# Designing a nanobody against a bacterial ASCH domain-containing protein

The target, an ASCH domain-containing protein from Bacteria: MPRNQSFFHTKKQYRARTKTVTRRDGWAFAKVGDIVNGCEKCQGLRKGEKIVVMGQHRYTNLRWEPLSRIIDEPEYGKAEVILEGFPDMTPDEFVSFFCGAMKCTPKKLVHRMEYVFVTRAEQIEFKYLWG

The starting nanobody, numbered sequentially along its chain: EVQLQESGGGLVQAGGSLRLSCAASGSISRILQMGWYRQAPGKQREVVAVINEDGTAYYVDSVKGRFTISRDNAKNTVYLQMNSLKPEDTAVYYCNVHYTGGRVYNEWGKGTLVTVSS

Co-folded model of the target and the binder:
Amino acid sequence: MPRNQSFFHTKKQYRARTKTVTRRDGWAFAKVGDIVNGCEKCQGLRKGEKIVVMGQHRYTNLRWEPLSRIIDEPEYGKAEVILEGFPDMTPDEFVSFFCGAMKCTPKKLVHRMEYVFVTRAEQIEFKYLWG
Amino acid sequence: EVQLQESGGGLVQAGGSLRLSCAASGSISRILQMGWYRQAPGKQREVVAVINEDGTAYYVDSVKGRFTISRDNAKNTVYLQMNSLKPEDTAVYYCNVHYTGGRVYNEWGKGTLVTVSS
Repeated sequence: MPRNQSFFHTKKQYRARTKTVTRRDGWAFAKVGDIVNGCEKCQGLRKGEKIVVMGQHRYTNLRWEPLSRIIDEPEYGKAEVILEGFPDMTPDEFVSFFCGAMKCTPKKLVHRMEYVFVTRAEQIEFKYLWG
Repeated sequence: EVQLQESGGGLVQAGGSLRLSCAASGSISRILQMGWYRQAPGKQREVVAVINEDGTAYYVDSVKGRFTISRDNAKNTVYLQMNSLKPEDTAVYYCNVHYTGGRVYNEWGKGTLVTVSS
């Protein structure tokens, strides 16, 4: 069964299929090739509130690096912020946004999770080959 | 497929040292980031230290200055030198290796137990 990954602050970017990188404080157990559900909200649901799955994605590259790399390497940071789904943010603006939401400093070691969106055809093929 | 073999875990008194090793074997084209992770009873697995292909290392704050990650690319082996050990370092330590042979893959070791007594 695919696990649920929340995109509460980035629902629009996930639905638009423009966000292909997410940075998390966790998911250490993840493996490249894992398929997960992208959800609007997976935790802190109110009574009667249902999990809304926006789509599925498959991890293609995983690594840990400091959030501050986005600022310290400006060309890298500009590209990464676009992949995070914020083409109109500067690296500094994105890091400030991230640190506010995650209650962390830029020095924090984060899990950089890169993925592709899974199509219906790929999902059927994957279930057939891997059971 | 890549197989990982951890070693070096054990029981040690607080303030002591241990050195963990993890050797990767099998069909390996190119190893990318290697790392050490730990899982204490009832807790989620967490990153401890990672080291990139070029030797750049990153640590979580709780181990900076006490732990050193290193790698030997000729032996496809990653090490974790753990000094000034504390009881809160008690956990099963896992290595993880990312590698590529067209697509990127990662593999987990089976873990080695580290117990730090007060």

Every structure and binding outcome here is predicted, and none has been measured.

## CDR3 beside the target's L62

We begin with H to R at position 98 of the nanobody, and the swap is strongly disfavored by the calculation. H98, in CDR3, rests against the target's L62 and hydrogen-bonds to its backbone. With arginine, no reliable pose emerges. Perhaps such a long, charged side chain cannot be accommodated beside that strand.

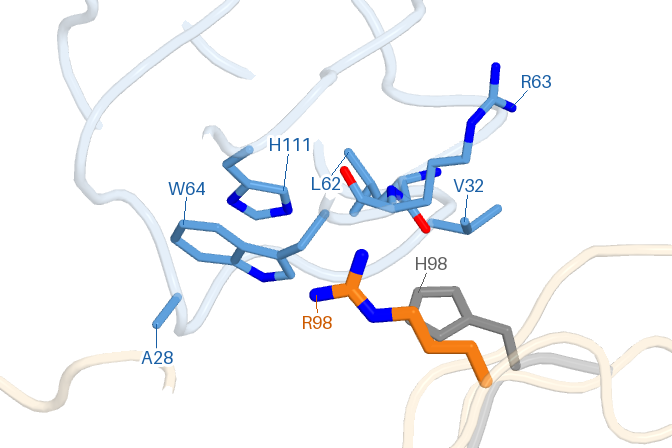
H to R at position 98 near the target's L62, R63 and W64, with the old side chain in gray, the new one in orange and target residues in blue. Here and below, any dashes link polar atoms that lie close in one sampled model; the text follows the consensus of the predictions, so the two can differ.

The next round pairs H to V at position 98 with T to L at position 100, and the calculation heavily disfavors it. Valine cannot supply histidine's side-chain hydrogen bond, while T100, also in CDR3, has no consistent target contact to lose. The complex becomes uncertain, and we cannot say which swap is responsible.

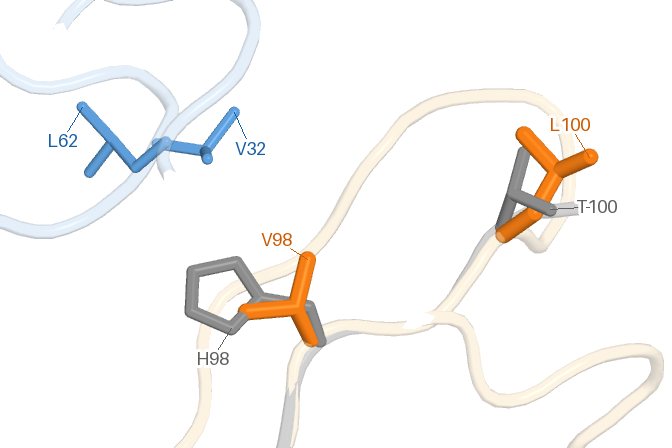
H to V at position 98 and T to L at position 100, overlaid on the earlier pose near the target's V32 and L62.

## CDR2 and the target's P66 and L109

Now we try Y to F at position 59, which is disfavored by a wide margin. This CDR2 residue only grazes the target's L109, before and after, so the contacts don't explain the result. The missing hydroxyl may matter within the nanobody itself.

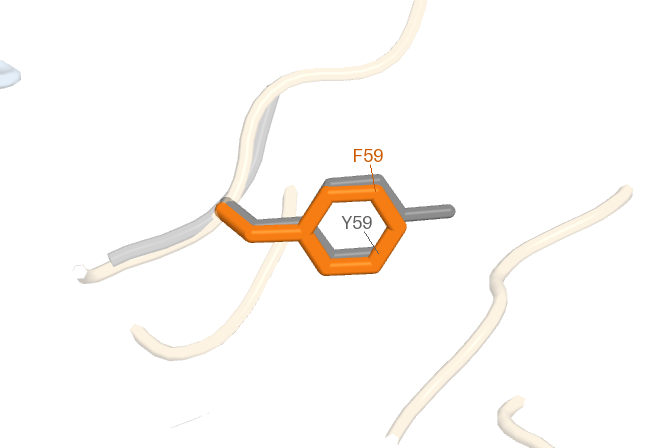
Y to F at position 59, with no target residue near enough to be drawn.

Next come Y to G at position 58 and V to E at position 104, a pair the calculation strongly disfavors. Y58 in CDR2 lies against the target's E65, P66 and L109, and glycine removes that whole side chain. In CDR3, V104 brushes the target's V32, T60 and N61, and glutamate brings a charge there. Either change could explain why no dependable pose remains.

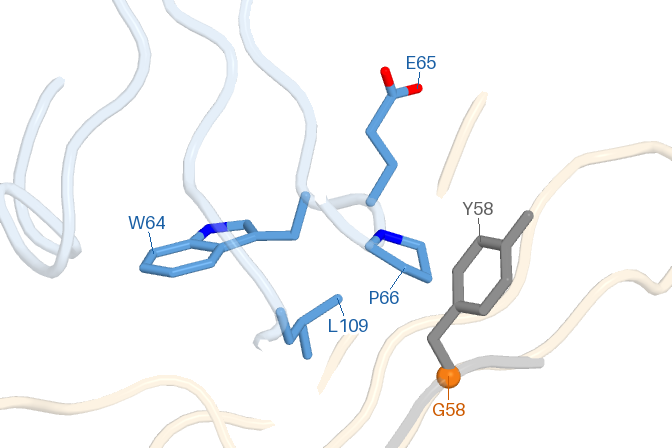
Y to G at position 58, overlaid on the earlier pose beside the target's W64, E65, P66 and L109.

Y to G at position 58 returns, this time with H to S at position 98, and is again sharply disfavored. The ring against the target's P66 and L109 is gone, and serine offers L62 much less surface than histidine does. The nanobody cannot be placed with confidence, so the starting design remains the current lead.

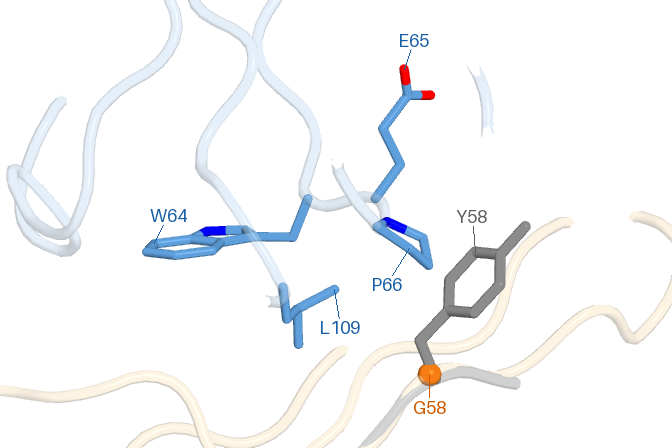
Y to G at position 58, from the pairing with S98, overlaid on the earlier pose near the target's E65, P66 and L109.

## Around the target's A30 to V32, and back to CDR2

We turn to Y to V at position 105, and the calculation favors it. Both side chains make only glancing contact with the target's V32, so no new interaction accounts for the gain. Valine suits an extended backbone and might help this stretch of CDR3 hold its shape. This design becomes the current lead, and V105 carries forward.

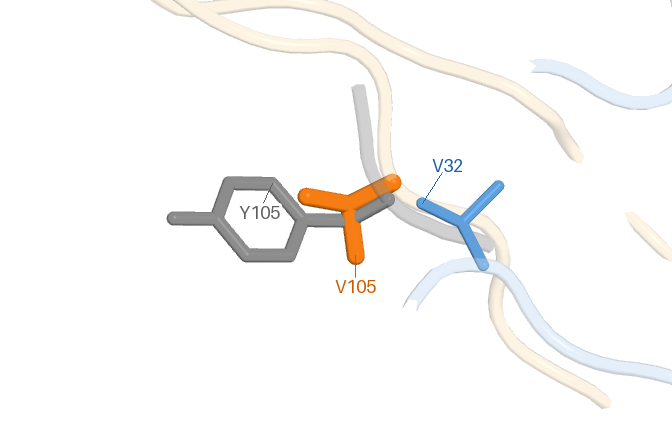
Y to V at position 105, next to the target's V32.

On that background, Y to L at position 59 is strongly disfavored. The faint contact with the target's L109 fades. Elsewhere, the nanobody's Q33 stops leaning on the target's R63, and its E107 loses a salt bridge to the target's K31. Taken with the phenylalanine result, this suggests that Y59 supports the interface indirectly.

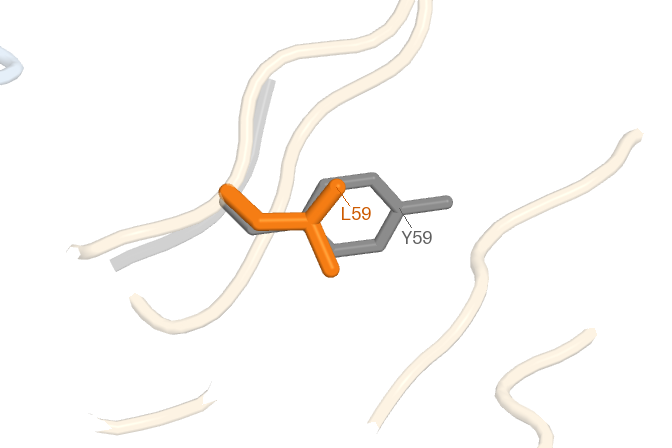
Y to L at position 59, with no target residue within drawing range.

Then comes N to Y at position 106, which the calculation heavily disfavors. N106 in CDR3 hydrogen-bonds to the backbone of the target's A30 and V32 while nestling against K31. With tyrosine, there is no trustworthy pose. A small amide can both donate and accept hydrogen bonds at close range, and a bulky ring probably cannot reproduce that fit.

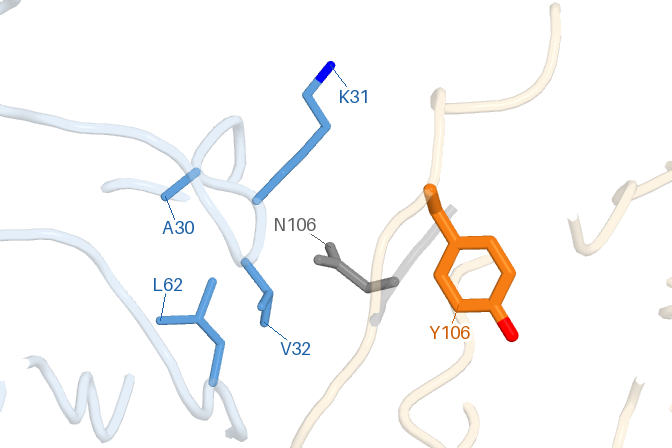
N to Y at position 106, beside the target's A30, K31 and V32.

## CDR1 and CDR2 along the target's R63 to P66

This round combines Q to A at position 33 with Y to F at position 58, and it is disfavored by a large margin. Q33 in CDR1 lies along the target's R63 and hydrogen-bonds to the backbone of W64, whereas alanine merely rests against W64. The nanobody adopts another pose, in which F58 keeps the target's P66 but trades E65 and L109 for R69. Both swaps remove polar groups, and either might have anchored the original orientation.

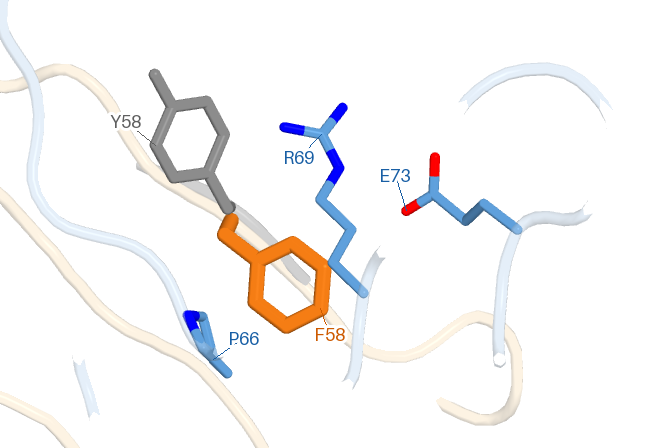
Y to F at position 58, with the old binder overlaid on the new pose near the target's P66, R69 and E73.

Y to K at position 59 together with N to G at position 106 is also strongly disfavored by the calculation. Lysine still skims the target's L109. Glycine gives up the hydrogen bonds to the target's A30 and V32, leaving a faint touch on K31, and the pose shifts. Those lost bonds are a plausible cause, but other replacements of Y59 do comparable harm alone.

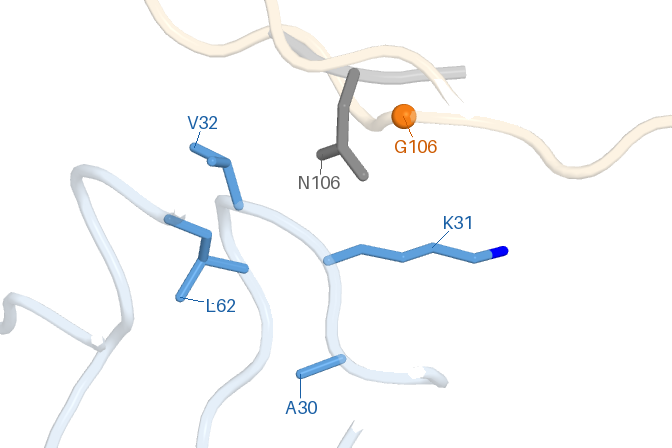
N to G at position 106, near the target's A30, K31 and V32.

Next is Q to R at position 33 by itself, and the calculation sharply disfavors it. Where glutamine bonds to the backbone of the target's W64, arginine yields no credible pose. Its extra length may spoil that geometry, and its positive charge would sit beside the target's R63.

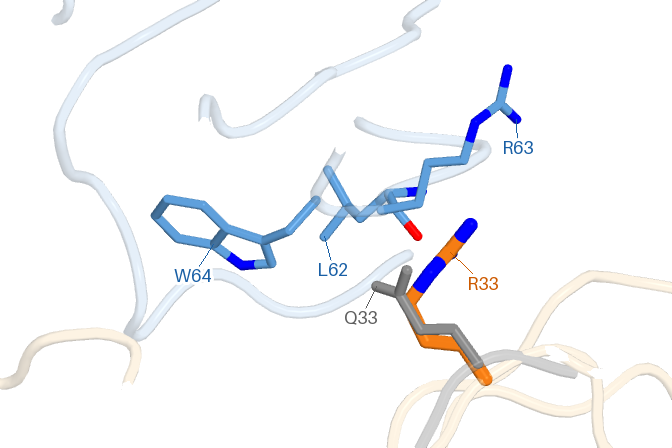
Q to R at position 33, overlaid on the earlier pose by the target's L62, R63 and W64.

## The target's strand from T60 to W64

We now take H to L at position 98 with V to I at position 104, and the pair is favored by the calculation. Leucine gives up the hydrogen bond to the target's L62 and sits lightly among V32, N61, L62 and R63. Isoleucine, one carbon larger than valine, turns a passing contact with the target's N61 into real packing.

So the histidine's hydrogen bond is dispensable, at least in this combination. A better nonpolar fit may be the reason, though neither swap can claim the credit alone. L98 and I104 join V105 in the current lead.

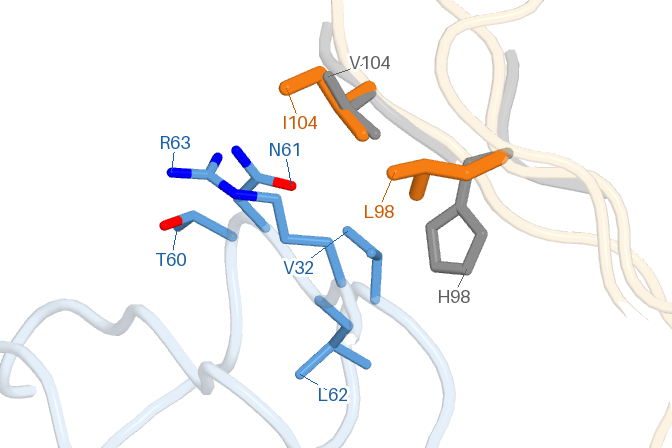
H to L at position 98 and V to I at position 104, facing the target's V32, N61, L62 and R63.

From there, L to Y at position 98 plus I to M at position 104 is disfavored, plainly though not drastically. Tyrosine presses against the target's L62, and methionine reaches V32, N61 and L62. More contact, then, need not mean stronger predicted binding. The larger ring may crowd the strand, or flexible methionine may cost more to hold still.

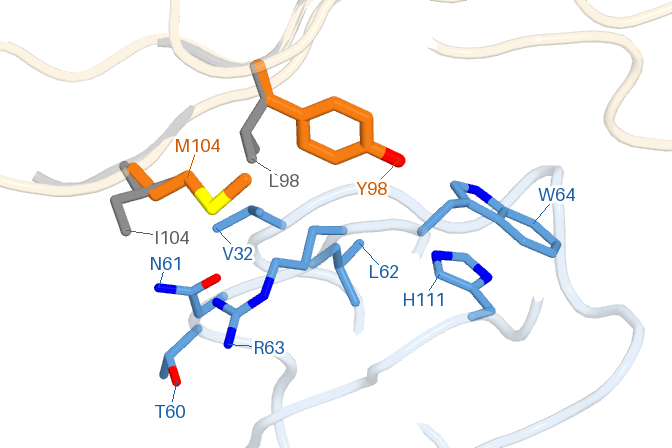
L to Y at position 98 and I to M at position 104, near the target's V32, N61 and L62.

The calculation strongly disfavors the next pair, Q to L at position 33 and I to L at position 104. L33 meets the target's W64 and L109 but cannot make glutamine's hydrogen bond. The nanobody docks differently, with L104 against the target's W64 instead of N61. As with alanine at 33, losing the amide accompanies a changed pose, although both cases involve a second swap.

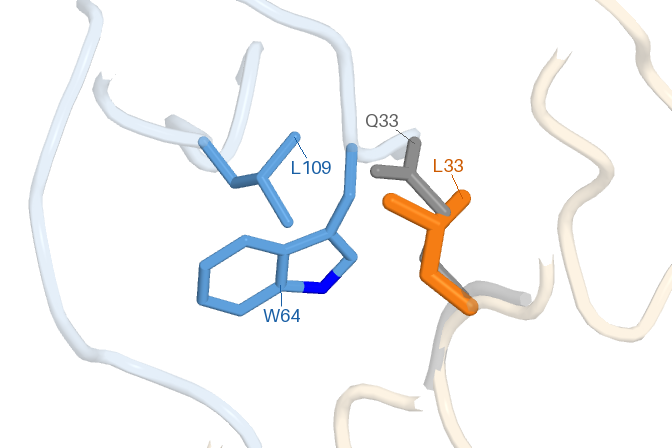
Q to L at position 33, with the old binder overlaid on the new pose beside the target's W64 and L109.

Q to Y at position 33 with Y to M at position 58 is heavily disfavored too. A large ring replaces the amide that bonds to the target's W64, and a flexible chain replaces the ring against P66 and L109. No convincing pose survives, and the two effects cannot be separated.

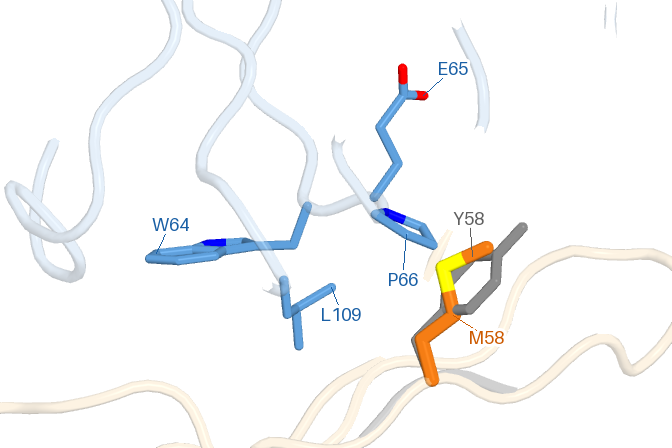
Y to M at position 58, overlaid on the earlier pose near the target's E65, P66 and L109.

We then try V to I at position 50 with I to L at position 104, which the calculation disfavors by a wide margin. V50 in CDR2 sits against the target's W64, where an extra carbon may not fit. Leucine branches differently from isoleucine and may miss the target's N61. Both swaps look conservative, yet the pose becomes unreliable.

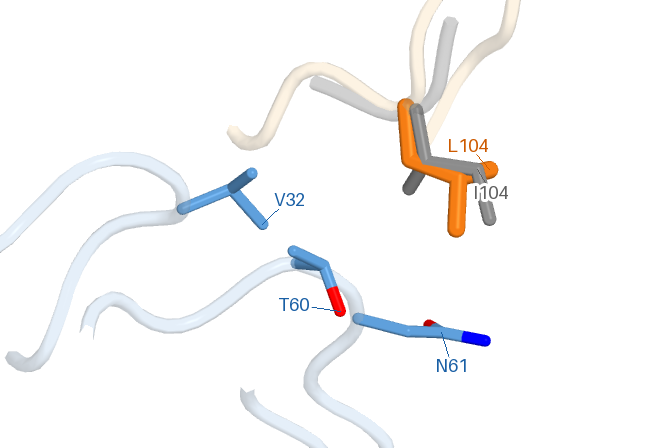
I to L at position 104, overlaid on the earlier pose by the target's V32, T60 and N61.

## What this target wants

The best design overall carries H to L at position 98, V to I at position 104 and Y to V at position 105. It is favored over the start, and its modelled interface is confident.

Its sequence: EVQLQESGGGLVQAGGSLRLSCAASGSISRILQMGWYRQAPGKQREVVAVINEDGTAYYVDSVKGRFTISRDNAKNTVYLQMNSLKPEDTAVYYCNVLYTGGRIVNEWGKGTLVTVSS

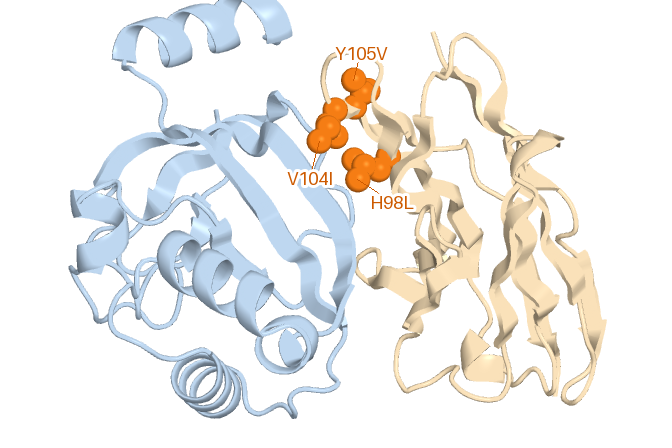
The whole final complex, with the target in pale blue, the nanobody in pale orange and the side chains that differ from the start as orange spheres.

The predictions favor a nonpolar cradle for the target's W64, formed by the nanobody's Y37, V47 and V50. Beside it, the nanobody's Y58 covers the target's E65, P66 and L109, and its W108 covers A28, F29 and K31. Positions 37, 47 and 108 are framework residues that go unvaried here, so their role rests on contacts alone.

Polar side chains appear to fix the orientation. The predictions favor glutamine at 33 for the target's W64 backbone and asparagine at 106 for its A30 and V32 backbone, with the nanobody's E107 pairing with the target's K31. In CDR3, they favor moderately sized aliphatic residues: L98 and I104 together, and V105.

They argue against arginine at 33 or 98, tyrosine at 106, and replacing Y59, despite its minimal contact. Every variant that changes Y58 or puts leucine at 104 is also disfavored, though always alongside another swap.